Client: The target is a DUF3168 domain-containing protein from Methylobacterium: MASRDFSDALTSAAMKALADDPGVAAIVGDRVRDYVEDKPRWPFLRLDPVTVTPWEASCWVGMEAELVIHSFVRADRSSRGVQRLNAAVVAALDEAALPLSEGNLIGLDHRGSTTGPDTAEPASWHGIIRFRALVVEVTD

The starting minibinder is: QDVAGMTLKELAKELKRVLTAILSDKEAREAFTKSPLYNKIIKDYVKLKQVVRAAEESGDGDDDVSEEELATFQEALWEAREWLRRWRRRQRRR

Structure prediction before any mutation:
């Protein structure tokens, strides 16, 4: 039995959850992306492609994955702006019961957040927020 | 922790915790996915999440869940906890 890859379903559900969350939307509006924009409007979020951790499963249908959210805040002397955005992202996704188009989300758990100045822009900040996801299917 | 005293939200959170623990351990998840409990517990968990989400969307915490459905969710958590407890005991003896 082979592993299933639910990356598209997970990405879509996470983007929708972030876009629909009032705390996140108050900061980034609808600026939640899964691609690198040439001239993005700030502040915004960008999701990395989901990383599926290699998993030895002989008869199991499911995936373990890492979901990484990048946050970007401009024109702020303080890191507090990006830290507030990161907290909103964590509040929206940590332990969230996301409905997936396929697969069943067992858990979505915050694994850590880091922040730092963005090297490409003065007075800009970049956050990295990591989640672990576990998605399964029934074996009928 | 007594299953009978839990709210629907508490049941969902605890069942998530137990399932995550089982499925994060390579050997435990292989054994669990082959057990006769797997499909039942996953289906019950999915339904429980749907009920909890629906209650949150209504905004009143309504417990439209029948006594029979509540017992199903309680049984699912009890079974998952018991499976994990027995699994861990077997591992300590090896």
């Amino acid at each position: 039995m082979a592993s299933r890859d639910f990356s598209d379903a997970l990405t879509s559900a996470a983007m929708k959850a972030l876009a629909d969350d009032p705390g996140v939307a108050a900061i980034v509006g609808d600026r939640v992306r899964d691609y690198v924009e040439d001239k993005p409007r700030w502040p915004f979020l960008r999701l990395d492609p989901v990383t599926v951790t290699p998993w030895e499963a002989s008869c199991w249908v499911g995936m373990e994955a890492e979901l990484v959210i990048h946050s970007f805040v401009r024109a702020d002397r303080s890191s507090r702006g990006v830290q507030r955005l990161n907290a909103a992202v964590v509040a929206a996704l940590d332990e969230a019961a996301l409905p997936l188009s396929e697969g069943n989300l067992i858990g979505l758990d915050h694994r850590g957040s880091t922040t730092g100045p963005d090297t490409a822009e003065p007075a800009s900040w970049h956050g990295i927020i990591r989640f672990r996801a576990l998605v399964v299917e029934v074996t009928d | 922790q007594d299953v009978a005293g839990m709210t629907l939200k508490e049941l969902a959170k605890e069942l998530k915790r137990v399932l995550t623990a089982i499925l994060s351990d390579k050997e435990a998840r292989e054994a669990f996915t082959k057990s006769p409990l797997y499909n039942k517990i996953i289906k019950d968990y999915v339904k429980l999440k749907q009920v909890v989400r629906a209650a949150e969307e209504s905004g009143d915490g309504d417990d439209d869940v029948s006594e029979e459905e509540l017992a199903t969710f309680q049984e699912a958590l009890w079974e998952a906890r018991e499976w994990l407890r027995r699994w861990r005991r077997r591992q300590r003896r090896r």

Consultant: Every structure and binding effect here is computed; nothing has been measured.

Client: I'm worried that changing the binder's Lys26 to Glu might wreck binding. Should I be?

Consultant: No, predicted binding stays about the same. Lys26, on helix 2, forms a salt bridge with target Glu56, whereas Glu26 makes no steady contact. That charge pair appears dispensable, and the starting sequence remains the working design.

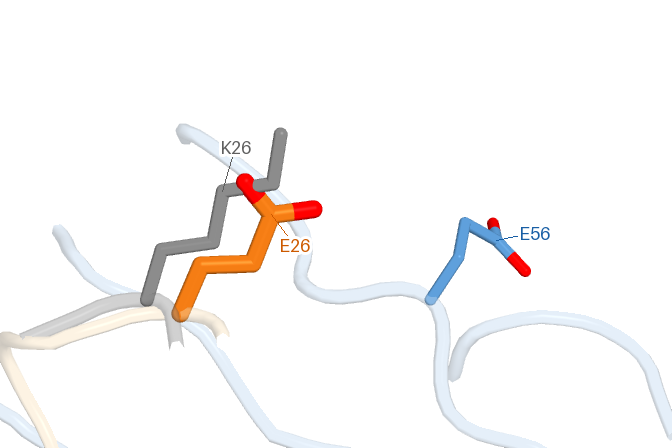
Lys26 to Glu near target Glu56, with the old side chain gray, the new one orange and target residues blue. Here and below, any dashes link polar atoms that lie close in one sampled model; some don't hold up in repeat predictions, and the text doesn't count them.

Client: Is the Ser24 to Leu mutant predicted to bind less well than the working design?

Consultant: No, better. On helix 1, Ser24's hydrogen bond to target Arg132 gives way to Leu24 resting against target Leu134. Binder Thr20 also reaches Leu134, and binder Arg29 meets target Trp60. Covering more nonpolar surface probably outweighs the lost bond. This becomes the working design.

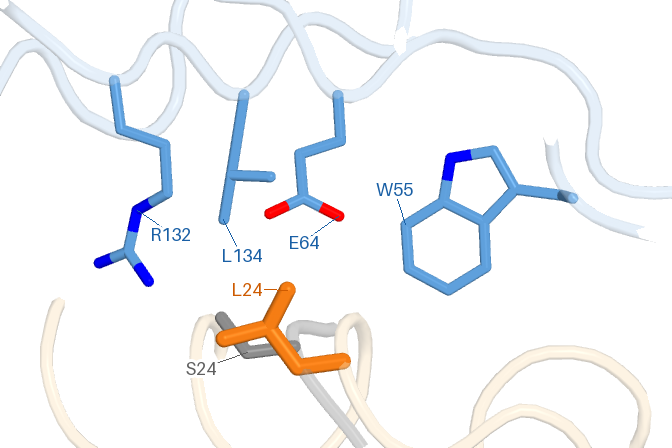
Ser24 to Leu, with target Trp55, Glu64, Arg132 and Leu134.

Client: Claim: Asn39 to Asp plus Tyr45 to His makes a better binder. Agree or disagree?

Consultant: Disagree; predicted binding is far worse. Both sit on helix 3. Asn39 touches target Val138 and hydrogen-bonds to Thr139, contacts Asp39 loses. His45 still touches target Ile106 but lacks Tyr45's hydrogen bond to its backbone, and the binder shifts position. Either mutation could be responsible, and neither stays.

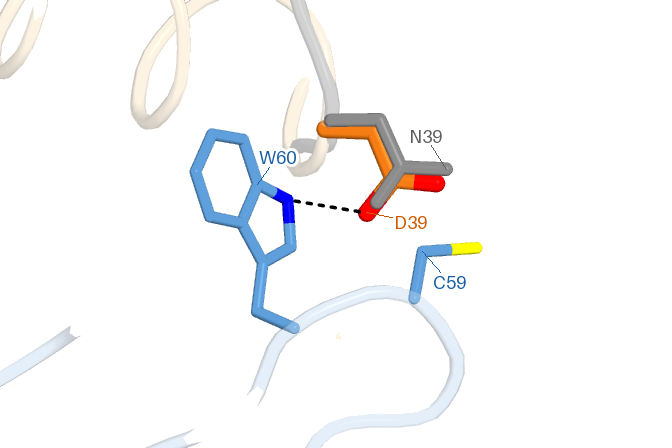
Asn39 to Asp near target Cys59 and Trp60, with the old binder laid onto the new pose.

Client: True or false: Ala4 to Glu with Tyr45 to Ser strengthens predicted binding.

Consultant: False; it gets much weaker. Binder position 4, in a loop, has no steady contact either way. Ser45 loses both the packing and the backbone bond with target Ile106, presumably because it is too short. That makes it the likelier cause, though the mutations come together. Both are dropped.

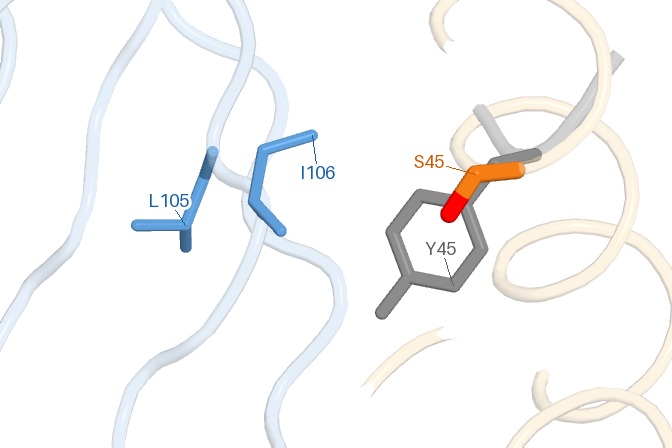
Tyr45 to Ser, with target Leu105 and Ile106.

Client: Would Tyr38 to His with Lys49 to Arg tighten or loosen the grip?

Consultant: Loosen it, by prediction, so neither is kept. On helix 3, His38 leans on target Trp60 but gives up Tyr38's hydrogen bond to the target's Glu137 backbone. Arg49 retains Lys49's contacts with target Glu95 and Ala97 and adds backbone bonds to Ala96 and Ile106. Losing tyrosine's reach may be the cost; evidently, extra hydrogen bonds don't guarantee a gain.

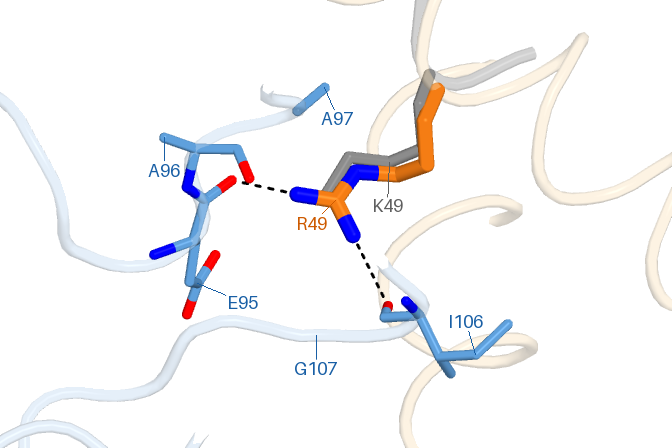
Lys49 to Arg, with target Glu95, Ala96, Ala97, Ile106 and Gly107.

Client: Give me a call on Lys16 to Phe with Lys26 to Glu: keep, cut, or indifferent?

Consultant: Indifferent; predicted binding is flat, so the working design stands. On helix 1, Lys16's salt bridge to target Asp109 is replaced by Phe16 lying across target Glu95 to Ala97 and Leu105 to Leu108. Glu26 ends up near a like charge, target Glu64. The binder shifts, with its Arg17 gaining a salt bridge to Glu95 and its Tyr38 losing the backbone bond. Gains and losses may cancel.

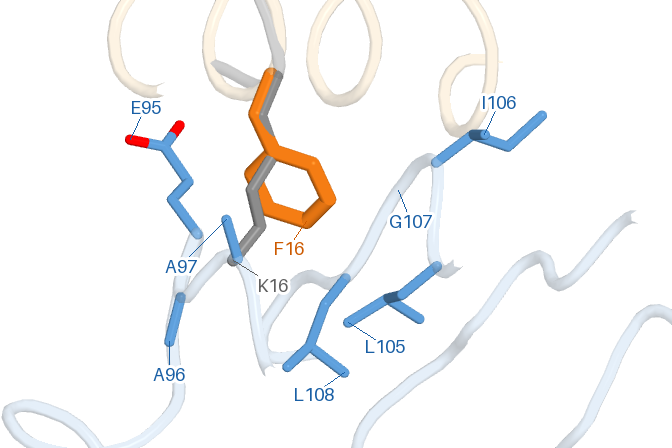
Lys16 to Phe near target Glu95 to Ala97 and Leu105 to Leu108, with the old binder laid onto the new pose.

Client: Should I worry that Arg29 to Ala might wreck binding?

Consultant: No, it is predicted to leave binding alone. Arg29, on helix 2, lies against target Trp55 and Trp60, while Ala29 only grazes Trp60. Binder Lys26 picks up Trp55, which may compensate. The working design keeps Arg29.

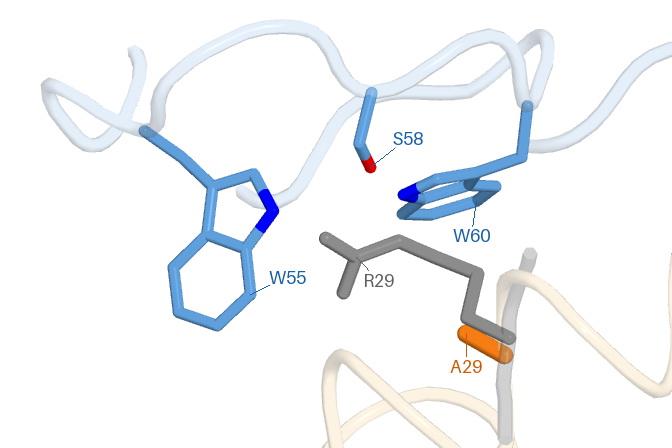
Arg29 to Ala, with target Trp55, Ser58 and Trp60.

Client: Does the mutant with Arg29 to Trp and Val46 to Asn bind less well?

Consultant: Yes, far less well in the prediction. Trp29 keeps target Trp55 but exchanges Trp60 for Val61 and Val136. On helix 3, Asn46 hardly reaches target Asn104, which Val46 sits against. The bulky ring may disturb the fit, but this pair can't separate the causes. Both are discarded.

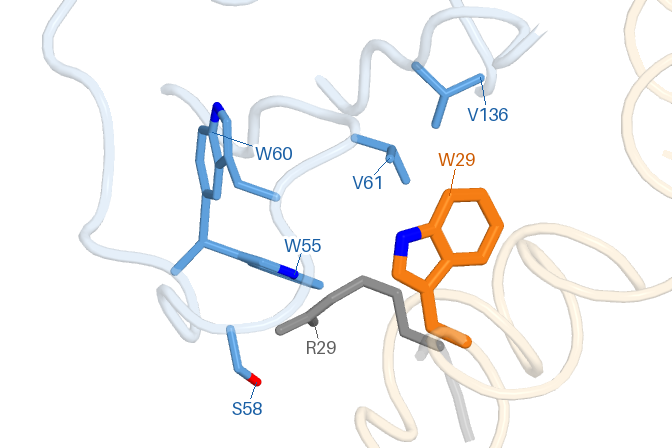
Arg29 to Trp, with target Trp55, Ser58, Trp60, Val61 and Val136.

Client: I claim Leu24 to Glu with Ile42 to Val improves on the working design. Agree?

Consultant: Disagree; they are predicted to be about equal. Glu24 leaves target Leu134 for Trp55 and a salt bridge with Arg132. On helix 3, Ile42 spans target Asn104, Val136 and Val138, while the shorter Val42 reaches only Val138. The new charge pair may offset the lost packing. Neither is carried forward.

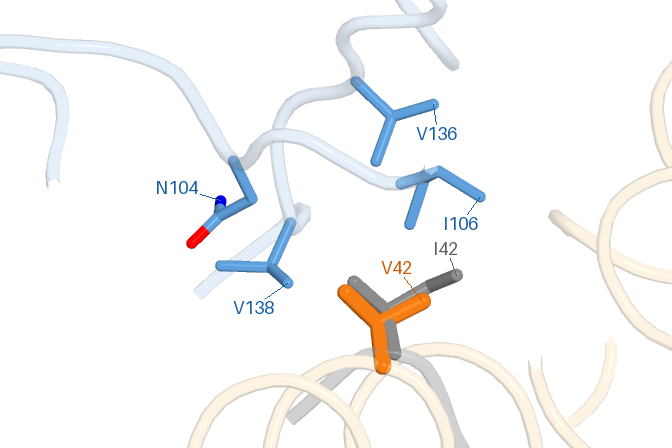
Ile42 to Val, with target Asn104, Ile106, Val136 and Val138.

Client: True or false: Thr20 to Glu with Lys43 to Arg strengthens binding.

Consultant: True, predicted binding improves. On helix 1, Glu20 keeps Thr20's contact with target Leu134 and adds a salt bridge to Arg132, despite the like charge of target Asp109 nearby. On helix 3, Arg43 preserves Lys43's contact with target Val138 and salt bridge to Asp140. The added bridge is a plausible reason, though neither mutation is tested alone. Both enter the working design.

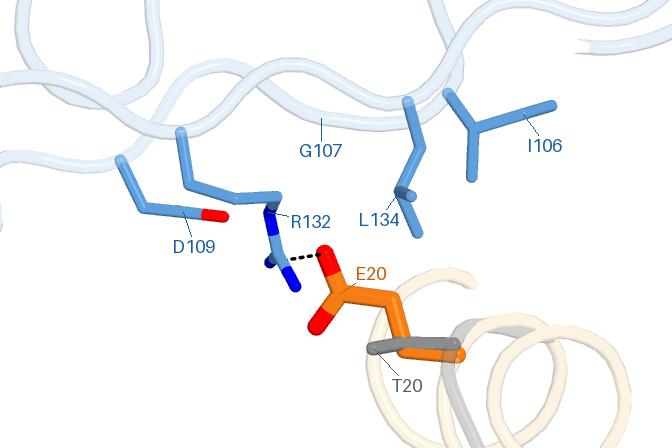
Thr20 to Glu, with target Ile106, Gly107, Asp109, Arg132 and Leu134.

Client: Would Tyr38 to Leu plus Lys49 to Met tighten the hold or loosen it?

Consultant: Loosen it greatly, the prediction says. Leu38 still touches target Trp60 but loses Thr139 and, having no hydroxyl, the bond to the Glu137 backbone. Met49 rests on target Ala97 as Lys49 does. The visible loss points to Tyr38, but both mutants replacing it also change Lys49, so I can't be sure. Neither mutation stays.

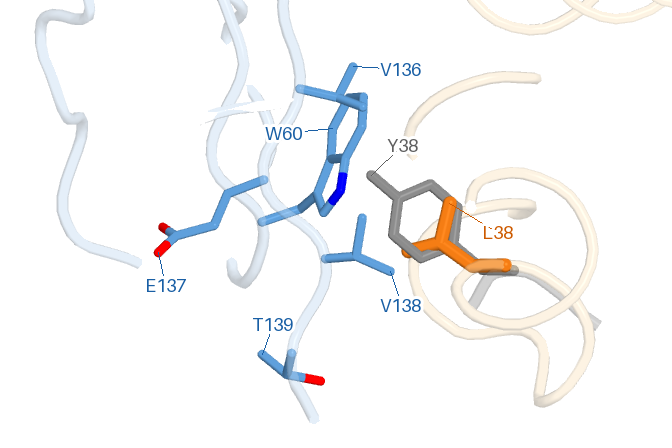
Tyr38 to Leu, with target Trp60 and Val136 to Thr139.

Client: Keep, cut, or indifferent on Lys26 to Thr with Lys34 to Glu?

Consultant: Indifferent; predicted binding is level. Position 26 now has no steady contact with either side chain. Also on helix 2, Lys34 merely brushes target Ser58, and Glu34 brushes Cys59. Such marginal positions probably contribute little, and the working design is unchanged.

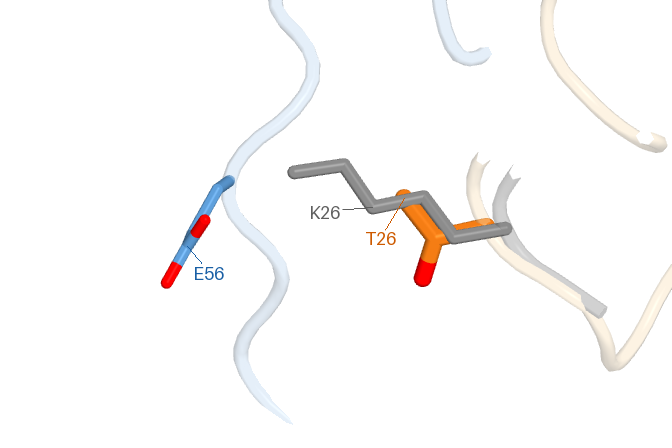
Lys26 to Thr near target Glu56.

Client: I'm worried Thr33 to Val with Val46 to Glu might ruin binding. Should I be?

Consultant: No, the pair is predicted to enhance it. On helix 2, Val33 drops Thr33's hydrogen bond to target Trp60 but stays against it, offering a similarly shaped nonpolar surface. Glu46 hydrogen-bonds to target Asn104, which Val46 simply touches. Binder Leu19 also gains target Ile106, and binder Tyr38 and Asn39 gain Val138, suggesting a snugger fit. Both mutations join the working design.

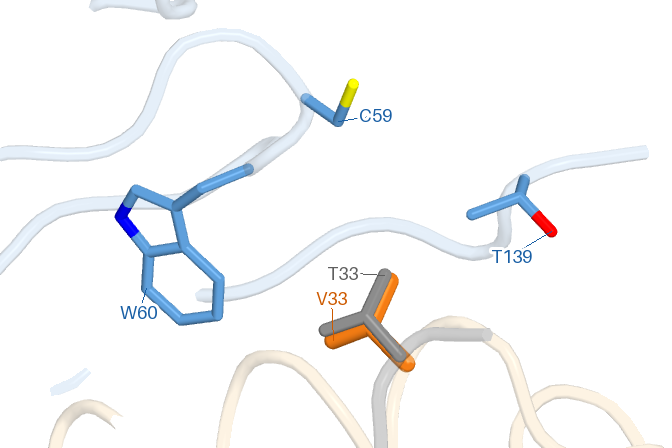
Thr33 to Val, with target Cys59, Trp60 and Thr139.

Client: Does the Arg88 to Leu mutant bind less well than that?

Consultant: No, it is expected to bind about as well. Binder position 88, on helix 4, makes no steady target contact with either residue, which likely explains the lack of effect. Arg88 stays.

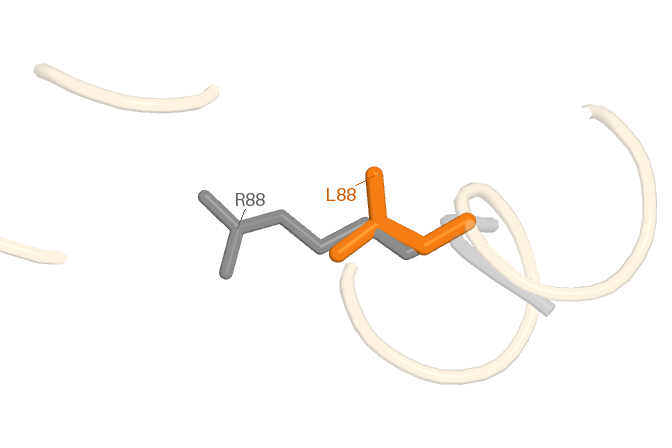
Arg88 to Leu, with no target residue close enough to be drawn.

Client: Claim: Glu46 to Val with Gln74 to Arg gives a better binder. Do you agree?

Consultant: No; predicted binding is about equal, so neither is adopted. Val46 returns to resting on target Asn104 without a hydrogen bond, and position 74 on helix 4 has no steady contact before or after. Glu46's bond therefore looks optional. That hints that Val33 drives the earlier gain, though Arg74 clouds the comparison.

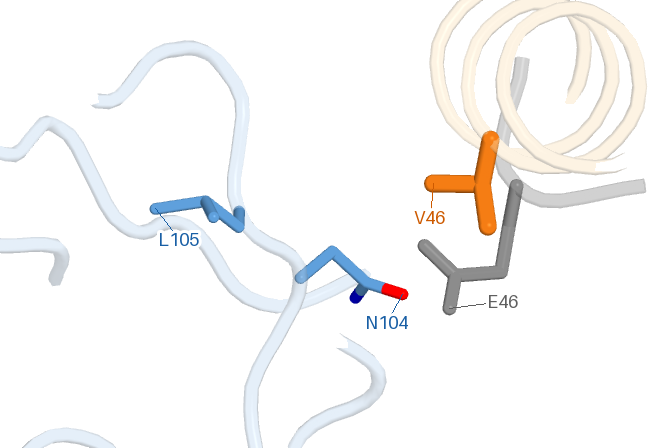
Glu46 to Val, with target Asn104 and Leu105.

Client: True or false: Glu20 to Ala with Arg29 to Met strengthens binding.

Consultant: False; the prediction is far worse, and both are rejected. The mutant has no reliable modelled placement on the target, so I can't describe new contacts. Alanine cannot supply Glu20's salt bridge to target Arg132, and methionine may sit differently from Arg29 against target Trp55 and Trp60. Either could matter.

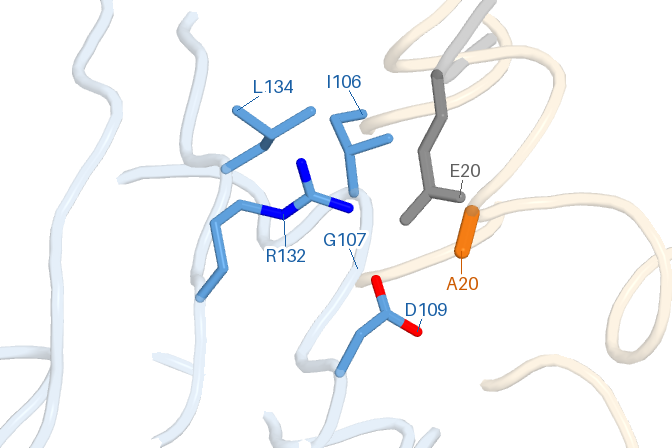
Glu20 to Ala near target Ile106, Gly107, Asp109, Arg132 and Leu134, with the mutant laid onto the earlier design's pose.

Client: Would Arg29 to Trp alone tighten or loosen the grip?

Consultant: Loosen it sharply, by prediction. Trp29 keeps target Trp60 and reaches Val136 but loses Trp55, while binder Glu20 slips off target Leu134. Since alanine is tolerated in an earlier working design, awkward bulk seems a likelier cause than losing arginine. This mutation could also account for much of the drop when paired with Asn46. Arg29 stays.

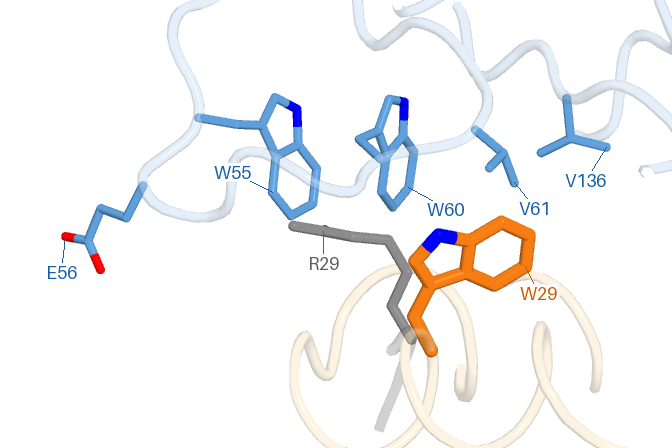
Arg29 to Trp, with target Trp55, Glu56, Trp60, Val61 and Val136.

Client: Which design is best overall?

Consultant: The working design carrying Thr20 to Glu, Ser24 to Leu, Thr33 to Val, Lys43 to Arg and Val46 to Glu. It has a confidently modelled interface and is predicted to bind far better than the start.

Its sequence is: QDVAGMTLKELAKELKRVLEAILLDKEAREAFVKSPLYNKIIRDYEKLKQVVRAAEESGDGDDDVSEEELATFQEALWEAREWLRRWRRRQRRR

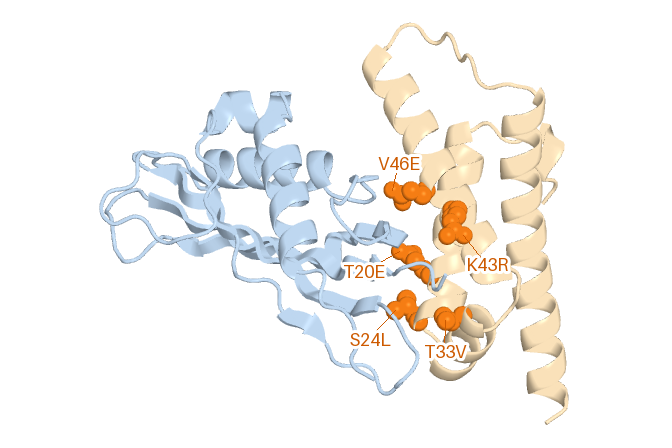
The final complex, with the target pale blue, the binder pale orange and side chains that differ from the start as orange spheres.

Client: What does this target want from a binder?

Consultant: The predictions favor nonpolar cover with well-placed polar contacts around it. On binder helix 1, Leu19 and Leu23 cover target Ile106, and Leu24 covers Leu134, the one gain traced to a single mutation. Glu20 and Lys16 complement target Arg132 and Asp109. On helix 2, compact Val33 suits target Trp60, while position 29 accepts flexible arginine or small alanine.

On helix 3, the predictions favor Tyr38 and Tyr45, whose rings pack while they hydrogen-bond to the target backbone at Glu137 and Ile106. Asn39 bonds to target Thr139, Ile42 covers Val136 and Val138, positive Arg43 pairs with Asp140, and Lys49 meets Ala97 and the Leu105 backbone. Position 46 takes valine or glutamate, and positions 26, 34, 74 and 88 appear tolerant.

The clearest thing to avoid is tryptophan at 29. Replacing either tyrosine also looks risky, as do Asp39, Asn46, Ala20 and Met29, although that evidence comes only from paired mutations.